The target is a YozE SAM-like domain-containing protein from Bacillaceae.

Target sequence: MVTKNGSKLSKTYFKSYMQLVMSSREFSLDEARAYAFAEIFQNDETTNGPASFEQFELAYEEMVAEQDLSN

Starting nanobody, numbered sequentially rather than by an antibody scheme: EVQLLESGGGEVQPGGSLRLSCAASGFLSSLDFLSWYRQAPGKQREWVSTIMKGGITIKAESVKGRFTISRDNAKNTLYLQMSSLRAEDTAVYYCATQRVREVGTYVYLEPQYWGQGTLVTVKP

A model of the two together, with the target as the first chain:
Amino acid sequence: MVTKNGSKLSKTYFKSYMQLVMSSREFSLDEARAYAFAEIFQNDETTNGPASFEQFELAYEEMVAEQDLSN
Amino acid sequence: EVQLLESGGGEVQPGGSLRLSCAASGFLSSLDFLSWYRQAPGKQREWVSTIMKGGITIKAESVKGRFTISRDNAKNTLYLQMSSLRAEDTAVYYCATQRVREVGTYVYLEPQYWGQGTLVTVKP
Repeated sequence: MVTKNGSKLSKTYFKSYMQLVMSSREFSLDEARAYAFAEIFQNDETTNGPASFEQFELAYEEMVAEQDLSN
Repeated sequence: EVQLLESGGGEVQPGGSLRLSCAASGFLSSLDFLSWYRQAPGKQREWVSTIMKGGITIKAESVKGRFTISRDNAKNTLYLQMSSLRAEDTAVYYCATQRVREVGTYVYLEPQYWGQGTLVTVKP
């Protein structure tokens, strides 16, 4: 998979993916993360380079924080 | 502005296959999210599958293993290959573009442009 920088997928990309998975499949956030990691990274943090995985983790962390605030 | 036109619908026997096409007047290659939705009579429109820029796909559990979304940027066309069709797949199928909306840190996907639909009927 190719990013606009040639090496990094954005936090917004990953949040959009996980949001779609949650709303469309009635997955929890943790289930959506697991699904995204399998599909986008093939369960390997290095698949899309470390910058992309960093953005994926930031996306997840932000979504966790958003859930805690909303109850 | 993007205009979308679906084609390829029709009647098919259970277990059959169809390939739906969605021709676009805009630049599909520049869009991050392209989707298929469907609406059976008397039901709410439901999401079927999305293809993201870079080729990553996701599909509803109900169509997993049976439907495949794809795009051909040279032909500016989105496809839905349907196989092992069942009566519950009977619906009007719509292609759509989606945009990402950001409100603070919250991210939302919403359909922006819709096609007019193509009817798929799976005979009982």

Nothing here has been assayed: all structures and all effects on binding are a model's predictions.

## Mutant 1: V100H and L109T

The replacements V100H and L109T, both in the binder's CDR3, are together predicted to destabilize binding. In the parent sequence, meaning the best design so far, Val100 only grazes target Thr12 and Ser16, while Leu109 rests against target Leu20. Threonine is shorter and more polar than leucine and may cover that hydrophobic residue poorly. However, the mutant cannot be placed reliably on the target, and the two effects cannot be separated. Neither replacement is kept.

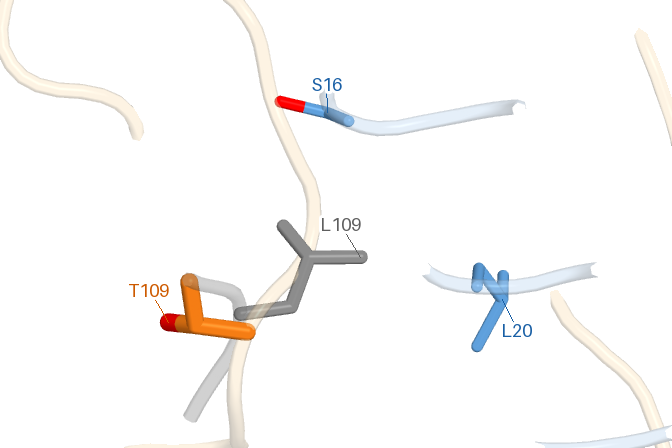
L109T laid onto the parent's pose near target Ser16 and Leu20, with the old side chain gray, the new one orange and target residues blue. These views use one predicted model apiece and draw its polar contacts as dashes; the text counts only contacts that most of the models share.

## Mutant 2: V100Y

The V100Y mutant's predicted grip on the target is looser than before. No dependable bound structure emerges, so tyrosine's contacts are unknown. The space beside target Thr12 and Ser16 may suit a compact side chain better than a ring, which would also fit the histidine mutant. The binder keeps Val100.

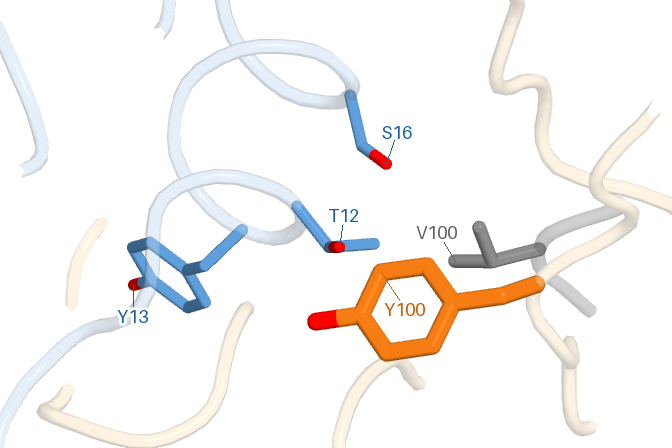
V100Y with target Thr12, Tyr13 and Ser16.

## Mutant 3: Y106L

With Y106L, computed binding comes out about equal to that of the parent sequence. Tyr106 in CDR3 lies against target Glu66; where leucine would lie is uncertain. The tie suggests that neither the aromatic ring nor its hydroxyl is essential here, but without a gain, Tyr106 stays.

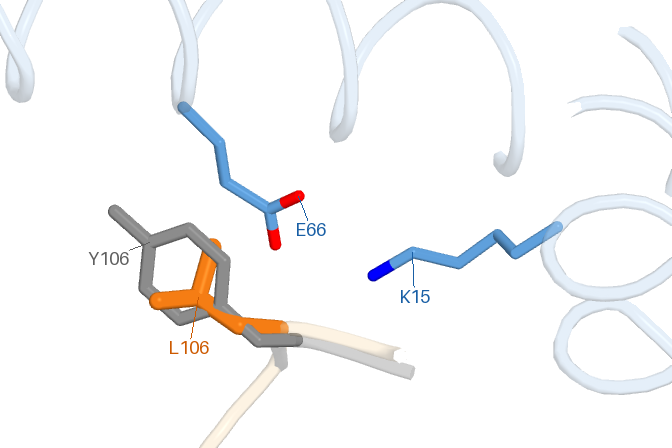
Y106L with target Lys15 and Glu66.

## Mutant 4: G54M and V107Y

For G54M with V107Y, we would expect weaker binding than for the parent sequence. Gly54 in CDR2 scarcely reaches target Met1, whereas Val107 in CDR3 sits against Lys15 and Ser16 on a target helix. Both replacements add bulk, so crowding is plausible, but the modelled complex is too uncertain to locate it. Both are dropped.

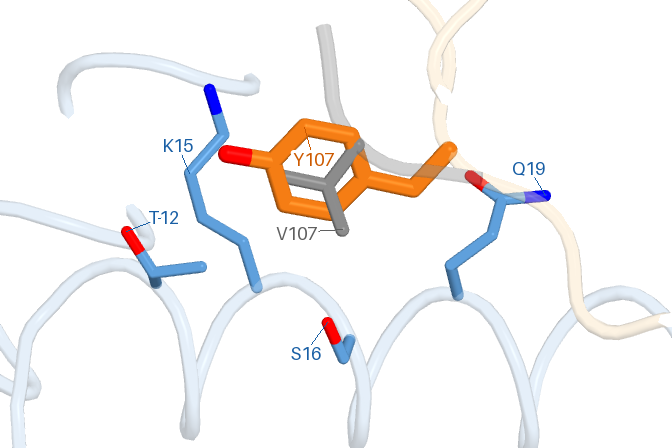
V107Y with target Thr12, Lys15, Ser16 and Gln19.

## Mutant 5: I56F and L109I

Carrying I56F and L109I, the binder is predicted to attach more firmly. In CDR2, Ile56 contacts target Met1, Tyr17 and Ile40; Phe56 keeps the latter two and exchanges Met1 for Tyr13. In CDR3, Ile109 retains leucine's contact with target Leu20 and adds Ser16.

A phenyl ring plausibly suits a patch lined with tyrosines, and isoleucine, which branches closer to the backbone than leucine, may fit the helix face more snugly. Either or both could supply the gain. The pair enters the parent sequence.

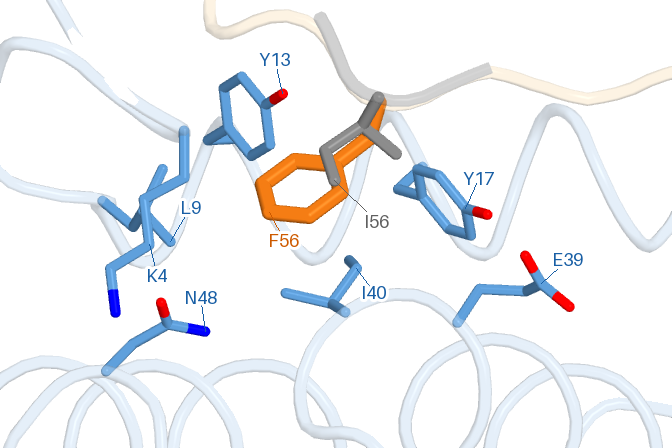
I56F among target residues including Tyr13, Tyr17 and Ile40.

## Mutant 6: G54Y

For G54Y, the predicted effect on binding is stabilizing. In the current parent sequence, Gly54 merely brushes target Lys4, Asn5 and Tyr13. Tyr54 packs against target Lys8, Leu9 and Tyr13. Its broad ring probably covers nonpolar surface that glycine leaves exposed, including the hydrocarbon stem of the lysine. G54Y is carried forward.

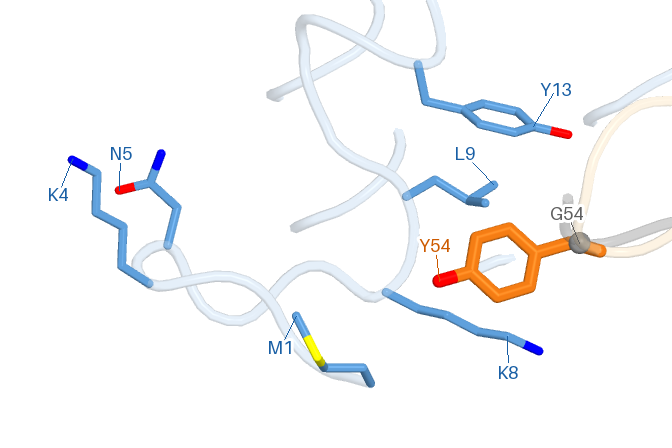
G54Y among target residues including Lys8, Leu9 and Tyr13.

## Mutant 7: T57Y

The T57Y mutant has a looser modelled grip than the parent sequence. This CDR2 position makes a backbone hydrogen bond to target Tyr17 with either side chain, and the ring adds no contact.

The differences lie elsewhere. Binder Lys53 loses its backbone hydrogen bond to target Tyr13, binder Trp47 leaves target Arg25, and binder Ile58 trades target Tyr17 for Arg25. The larger residue appears to shift the seating of the loop, and Thr57 is retained.

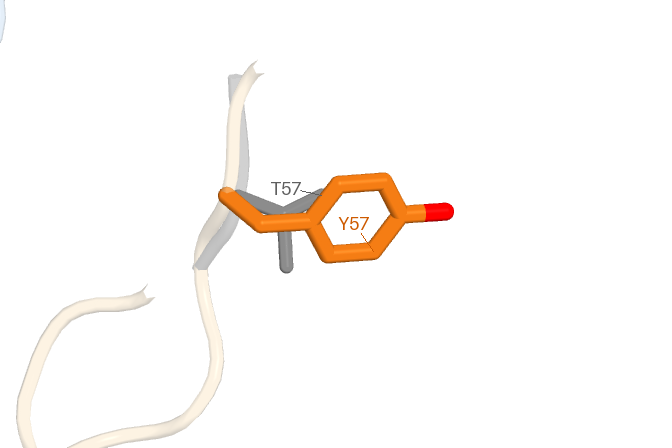
T57Y, with no target residue near enough to be drawn.

## Mutant 8: Y54D and I109L

With Y54D and I109L, predicted binding comes out far weaker than for the parent sequence. Aspartate puts a short, charged group in place of the ring that covers target Lys8, Leu9 and Tyr13. Leucine returns in place of the isoleucine that meets target Ser16 and Leu20. Packing may suffer at both sites, although there is no trustworthy structure to show it. The parent sequence stands.

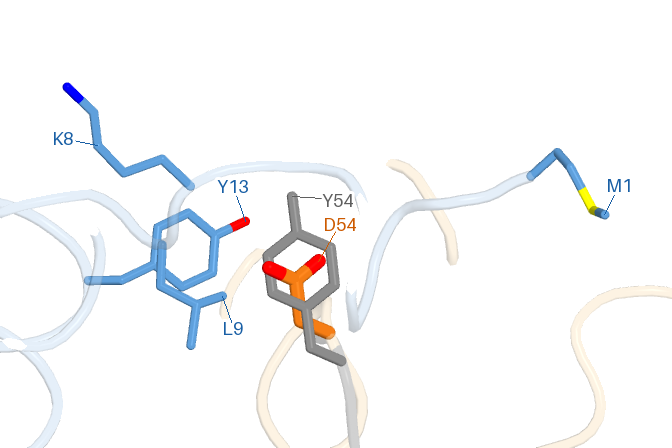
Y54D with target Met1, Lys8, Leu9 and Tyr13.

## Mutant 9: E102D and T105A

For E102D with T105A, both in CDR3, we would expect much weaker binding. Asp102 preserves glutamate's hydrogen bond and packing with target Thr12 and adds a salt bridge to target Lys15. Binder Val100 also settles against target Ser16.

Thr105, however, makes a backbone hydrogen bond to target Lys15, packs against target Glu62 and hydrogen-bonds to target Glu66, and Ala105 hardly reaches any of them. Losing this network may outweigh the new salt bridge, though neither replacement is tested alone. Both are discarded.

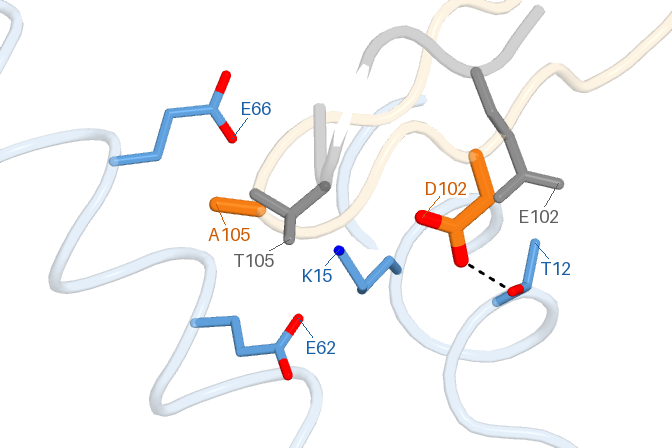
T105A and E102D with target Thr12, Lys15, Glu62 and Glu66.

## Mutant 10: F56W

Carrying F56W, the binder is expected to attach less firmly. Phe56 now contacts target Leu9, Tyr13 and Ile40. Trp56 keeps these and reaches target Tyr17 too, but binder Lys53 loses its backbone hydrogen bond to target Tyr13. The larger indole may find room only by displacing the neighbouring backbone, so broader contact need not mean a better fit. Phe56 remains.

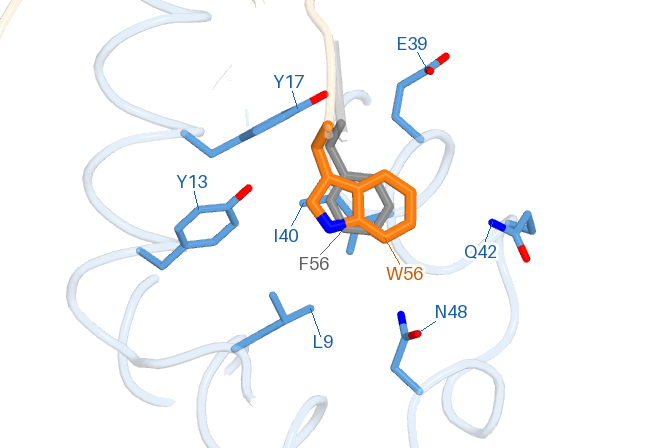
F56W among target residues including Leu9, Tyr13, Tyr17 and Ile40.

## Mutant 11: K59W and I109S

The combination of K59W and I109S is predicted to be strongly destabilizing for binding. Lys59 in CDR2 makes a backbone hydrogen bond to target Arg25, and binder Ile109 covers target Ser16 and Leu20. Small, polar serine could uncover that surface, while bulky tryptophan could disturb CDR2. With no reliable placement of the mutant, both explanations are conjecture. Neither replacement is adopted.

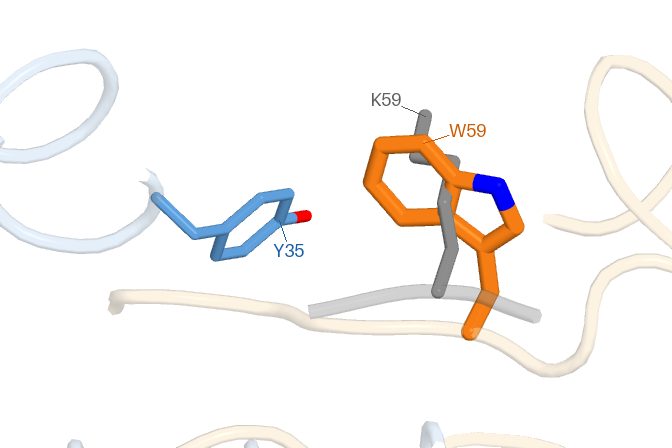
K59W with target Tyr35.

## Mutant 12: F56I

The F56I mutant's computed hold on the target is looser than before. The restored isoleucine touches target Tyr13, Tyr17 and Ile40 but misses Leu9, and binder Thr57 loses its backbone hydrogen bond to target Tyr17. This reversal isolates one half of mutant 5 and supports a benefit from phenylalanine itself, perhaps because its flat ring spans the patch better. Phe56 is kept.

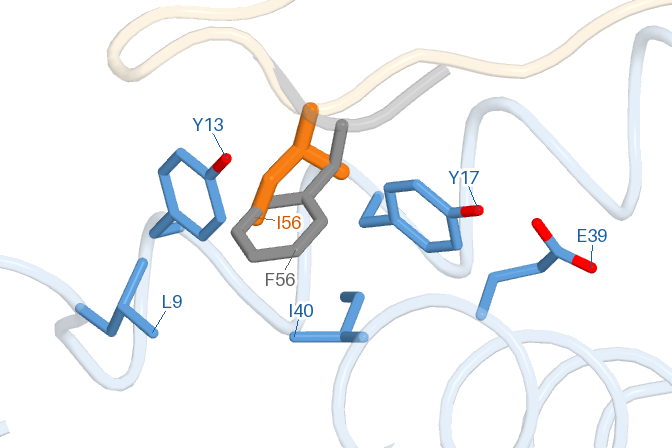
F56I with target Leu9, Tyr13, Tyr17, Glu39 and Ile40.

## Mutant 13: Y54D

With Y54D alone, modelled binding comes out weaker than for the parent sequence. Asp54 touches and hydrogen-bonds to target Tyr13 but gives up target Lys8 and Leu9. Nearby, binder Lys53 loses its backbone hydrogen bond to target Tyr13, and binder Phe56 parts from target Leu9 and Tyr13. Tyr54 thus seems to support its neighbours, and it stays.

The loss is smaller than in mutant 8, which implies that I109L adds to the penalty there.

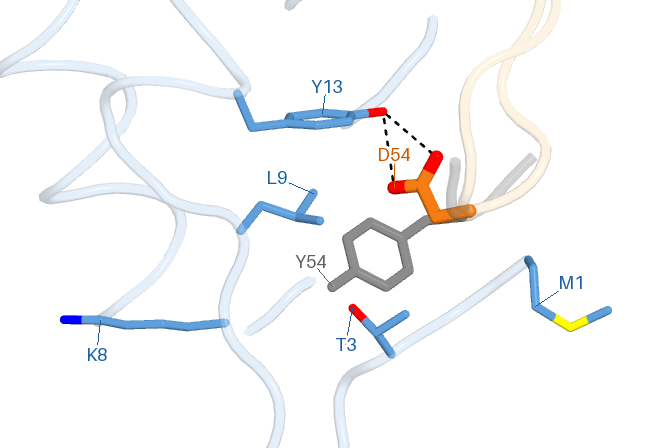
Y54D with target Met1, Thr3, Lys8, Leu9 and Tyr13.

## Mutant 14: F56V and T57W

For F56V with T57W, we would expect binding far below that of the parent sequence. Val56 contacts target Tyr17 and Ile40 but not Leu9 or Tyr13. Trp57 lacks threonine's backbone hydrogen bond and only skims target Tyr17, Tyr35 and Glu39.

Binder Trp47, Tyr54 and Ile58 also lose their packing with target Arg25, Tyr13 and Tyr17, respectively, and binder Lys59 approaches the like charge of target Arg25. Shrinking one side chain while enlarging the next apparently unseats CDR2. The pair is rejected.

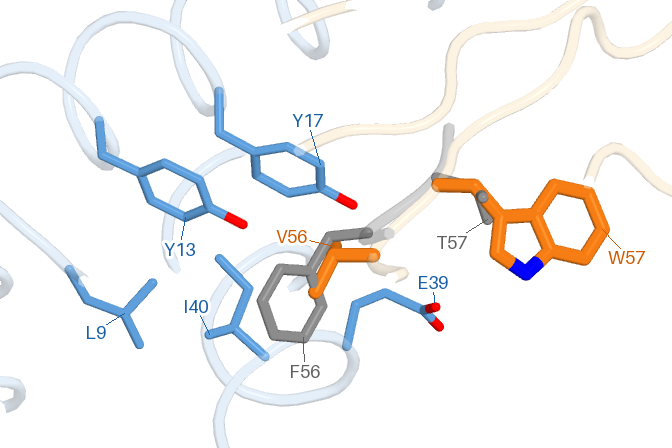
F56V and T57W with target Leu9, Tyr13, Tyr17, Glu39 and Ile40.

## Mutant 15: I58L

Carrying I58L, the binder is predicted to hold on less firmly. At this CDR2 position, both isomers pack against target Tyr17, Leu20, Val21 and Tyr35, so the contacts do not explain the difference. Isoleucine's branching may better suit the local backbone or the shape of this hydrophobic patch. Ile58 is retained.

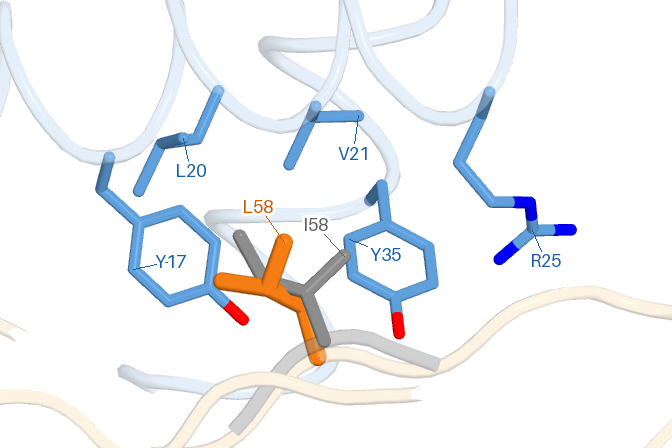
I58L with target Tyr17, Leu20, Val21, Arg25 and Tyr35.

## Mutant 16: F33S

The replacement F33S, in CDR1, is computed to stabilize binding. Phe33 presses against target Ser16, whereas Ser33 makes only glancing contact with target Leu20. Binder Thr50 also loses its packing on that leucine.

These losses do not account for a gain. One possibility is that the phenyl ring crowds the interface, and removing it lets the surrounding loops settle against the target helix. F33S joins the parent sequence.

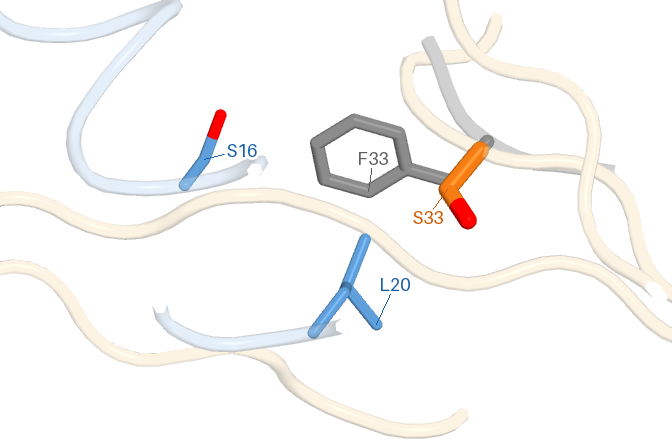
F33S with target Ser16 and Leu20.

## Mutant 17: K59Y

The K59Y mutant's grip is predicted to be looser than that of the new parent sequence. Lysine and tyrosine both make backbone hydrogen bonds to target Arg25 and Tyr35, and the mutant even gains a salt bridge between binder Lys64 and target Glu39. The ring adds no packing of its own, but the contacts leave the decline unexplained. The binder keeps Lys59.

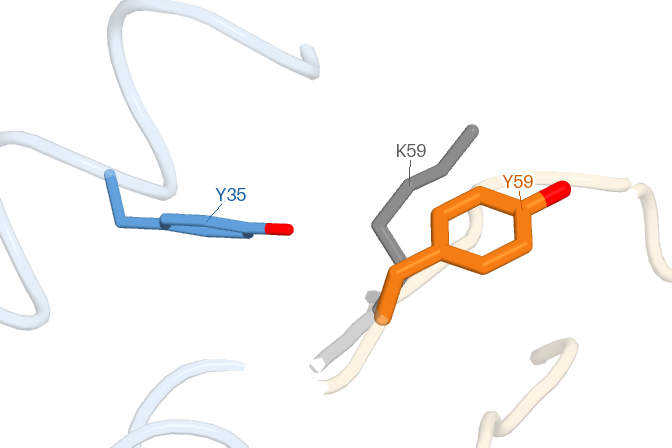
K59Y with target Tyr35.

## Mutant 18: F56Y and Y106F

With F56Y and Y106F, computed binding comes out far weaker, and the bound arrangement is uncertain. In the parent sequence, Phe56 nestles among target Leu9, Tyr13, Tyr17 and Ile40, while Tyr106 leans on target Glu66.

The pair adds a hydroxyl at the first site and removes one at the second. Burying an unpaired hydroxyl can be costly, and position 106 has already tolerated leucine, but neither replacement is isolated, so the cause stays open. Both are set aside.

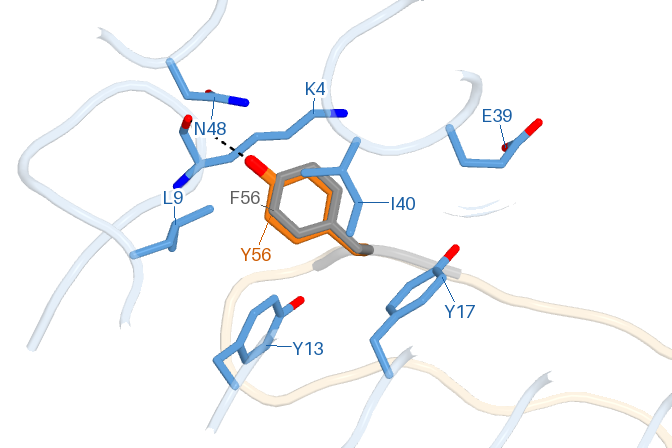
F56Y among target residues including Leu9, Tyr13, Tyr17 and Ile40.

## Mutant 19: K53M

For K53M, we would expect binding on par with that of the parent sequence. Met53 preserves the backbone hydrogen bond that Lys53 makes from CDR2 to target Tyr13. Because the contact runs through the main chain, the positive charge probably matters little. The replacement is not carried forward.

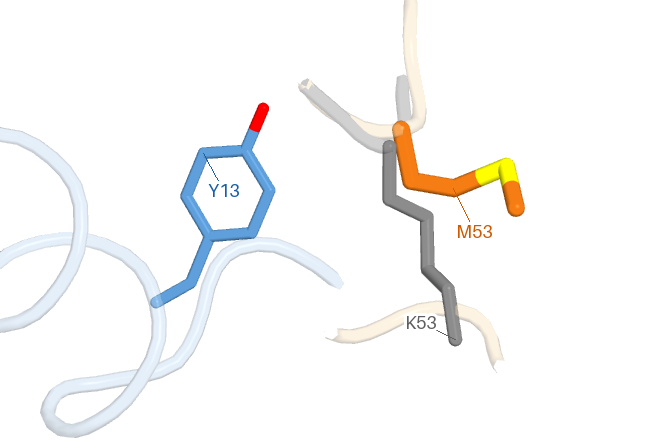
K53M with target Tyr13.

## What the target favors

The best design is mutant 16, which carries F33S, G54Y, I56F and L109I. It is predicted to bind far better than the starting nanobody, and its interface is modelled with confidence.

Final sequence: EVQLLESGGGEVQPGGSLRLSCAASGFLSSLDSLSWYRQAPGKQREWVSTIMKYGFTIKAESVKGRFTISRDNAKNTLYLQMSSLRAEDTAVYYCATQRVREVGTYVYIEPQYWGQGTLVTVKP

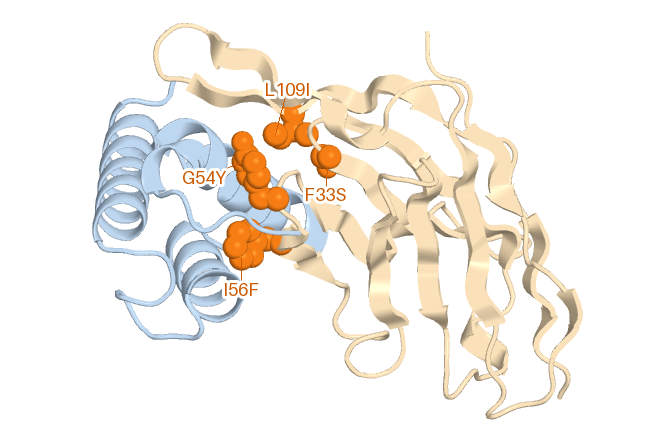
The final complex, with the target pale blue, the binder pale orange and the side chains that differ from the start as orange spheres.

The predictions favor a CDR2 with closely fitted aromatic and hydrophobic side chains. Binder Tyr54 covers target Lys8, Leu9 and Tyr13; binder Phe56 sits among target Leu9, Tyr13, Tyr17 and Ile40; and binder Ile58 meets target Tyr17, Leu20, Val21 and Tyr35. Backbone hydrogen bonds at binder positions 53, 57 and 59 accompany this packing. In the framework, Trp47 rests on target Ser24 and Arg25, and Glu61 forms a salt bridge with that arginine, although neither binder residue is varied here.

In CDR3, the predictions favor compact, branched residues along the target helix around Ser16: binder Val100, Val107 and Ile109. They also favor keeping the polar pair Glu102 and Thr105, which hydrogen-bond to target Thr12 and Glu66, respectively. Support for positions 102, 105, 107 and 109 rests on double mutants. In CDR1, small serine is preferred to phenylalanine at position 33.

The replacements to avoid, according to the models, are aspartate at binder position 54, tryptophan or isoleucine at 56, leucine at 58, and tyrosine at 57, 59 or 100. An aromatic ring appears to help where it covers nonpolar target surface and leaves the neighbouring backbone hydrogen bonds intact.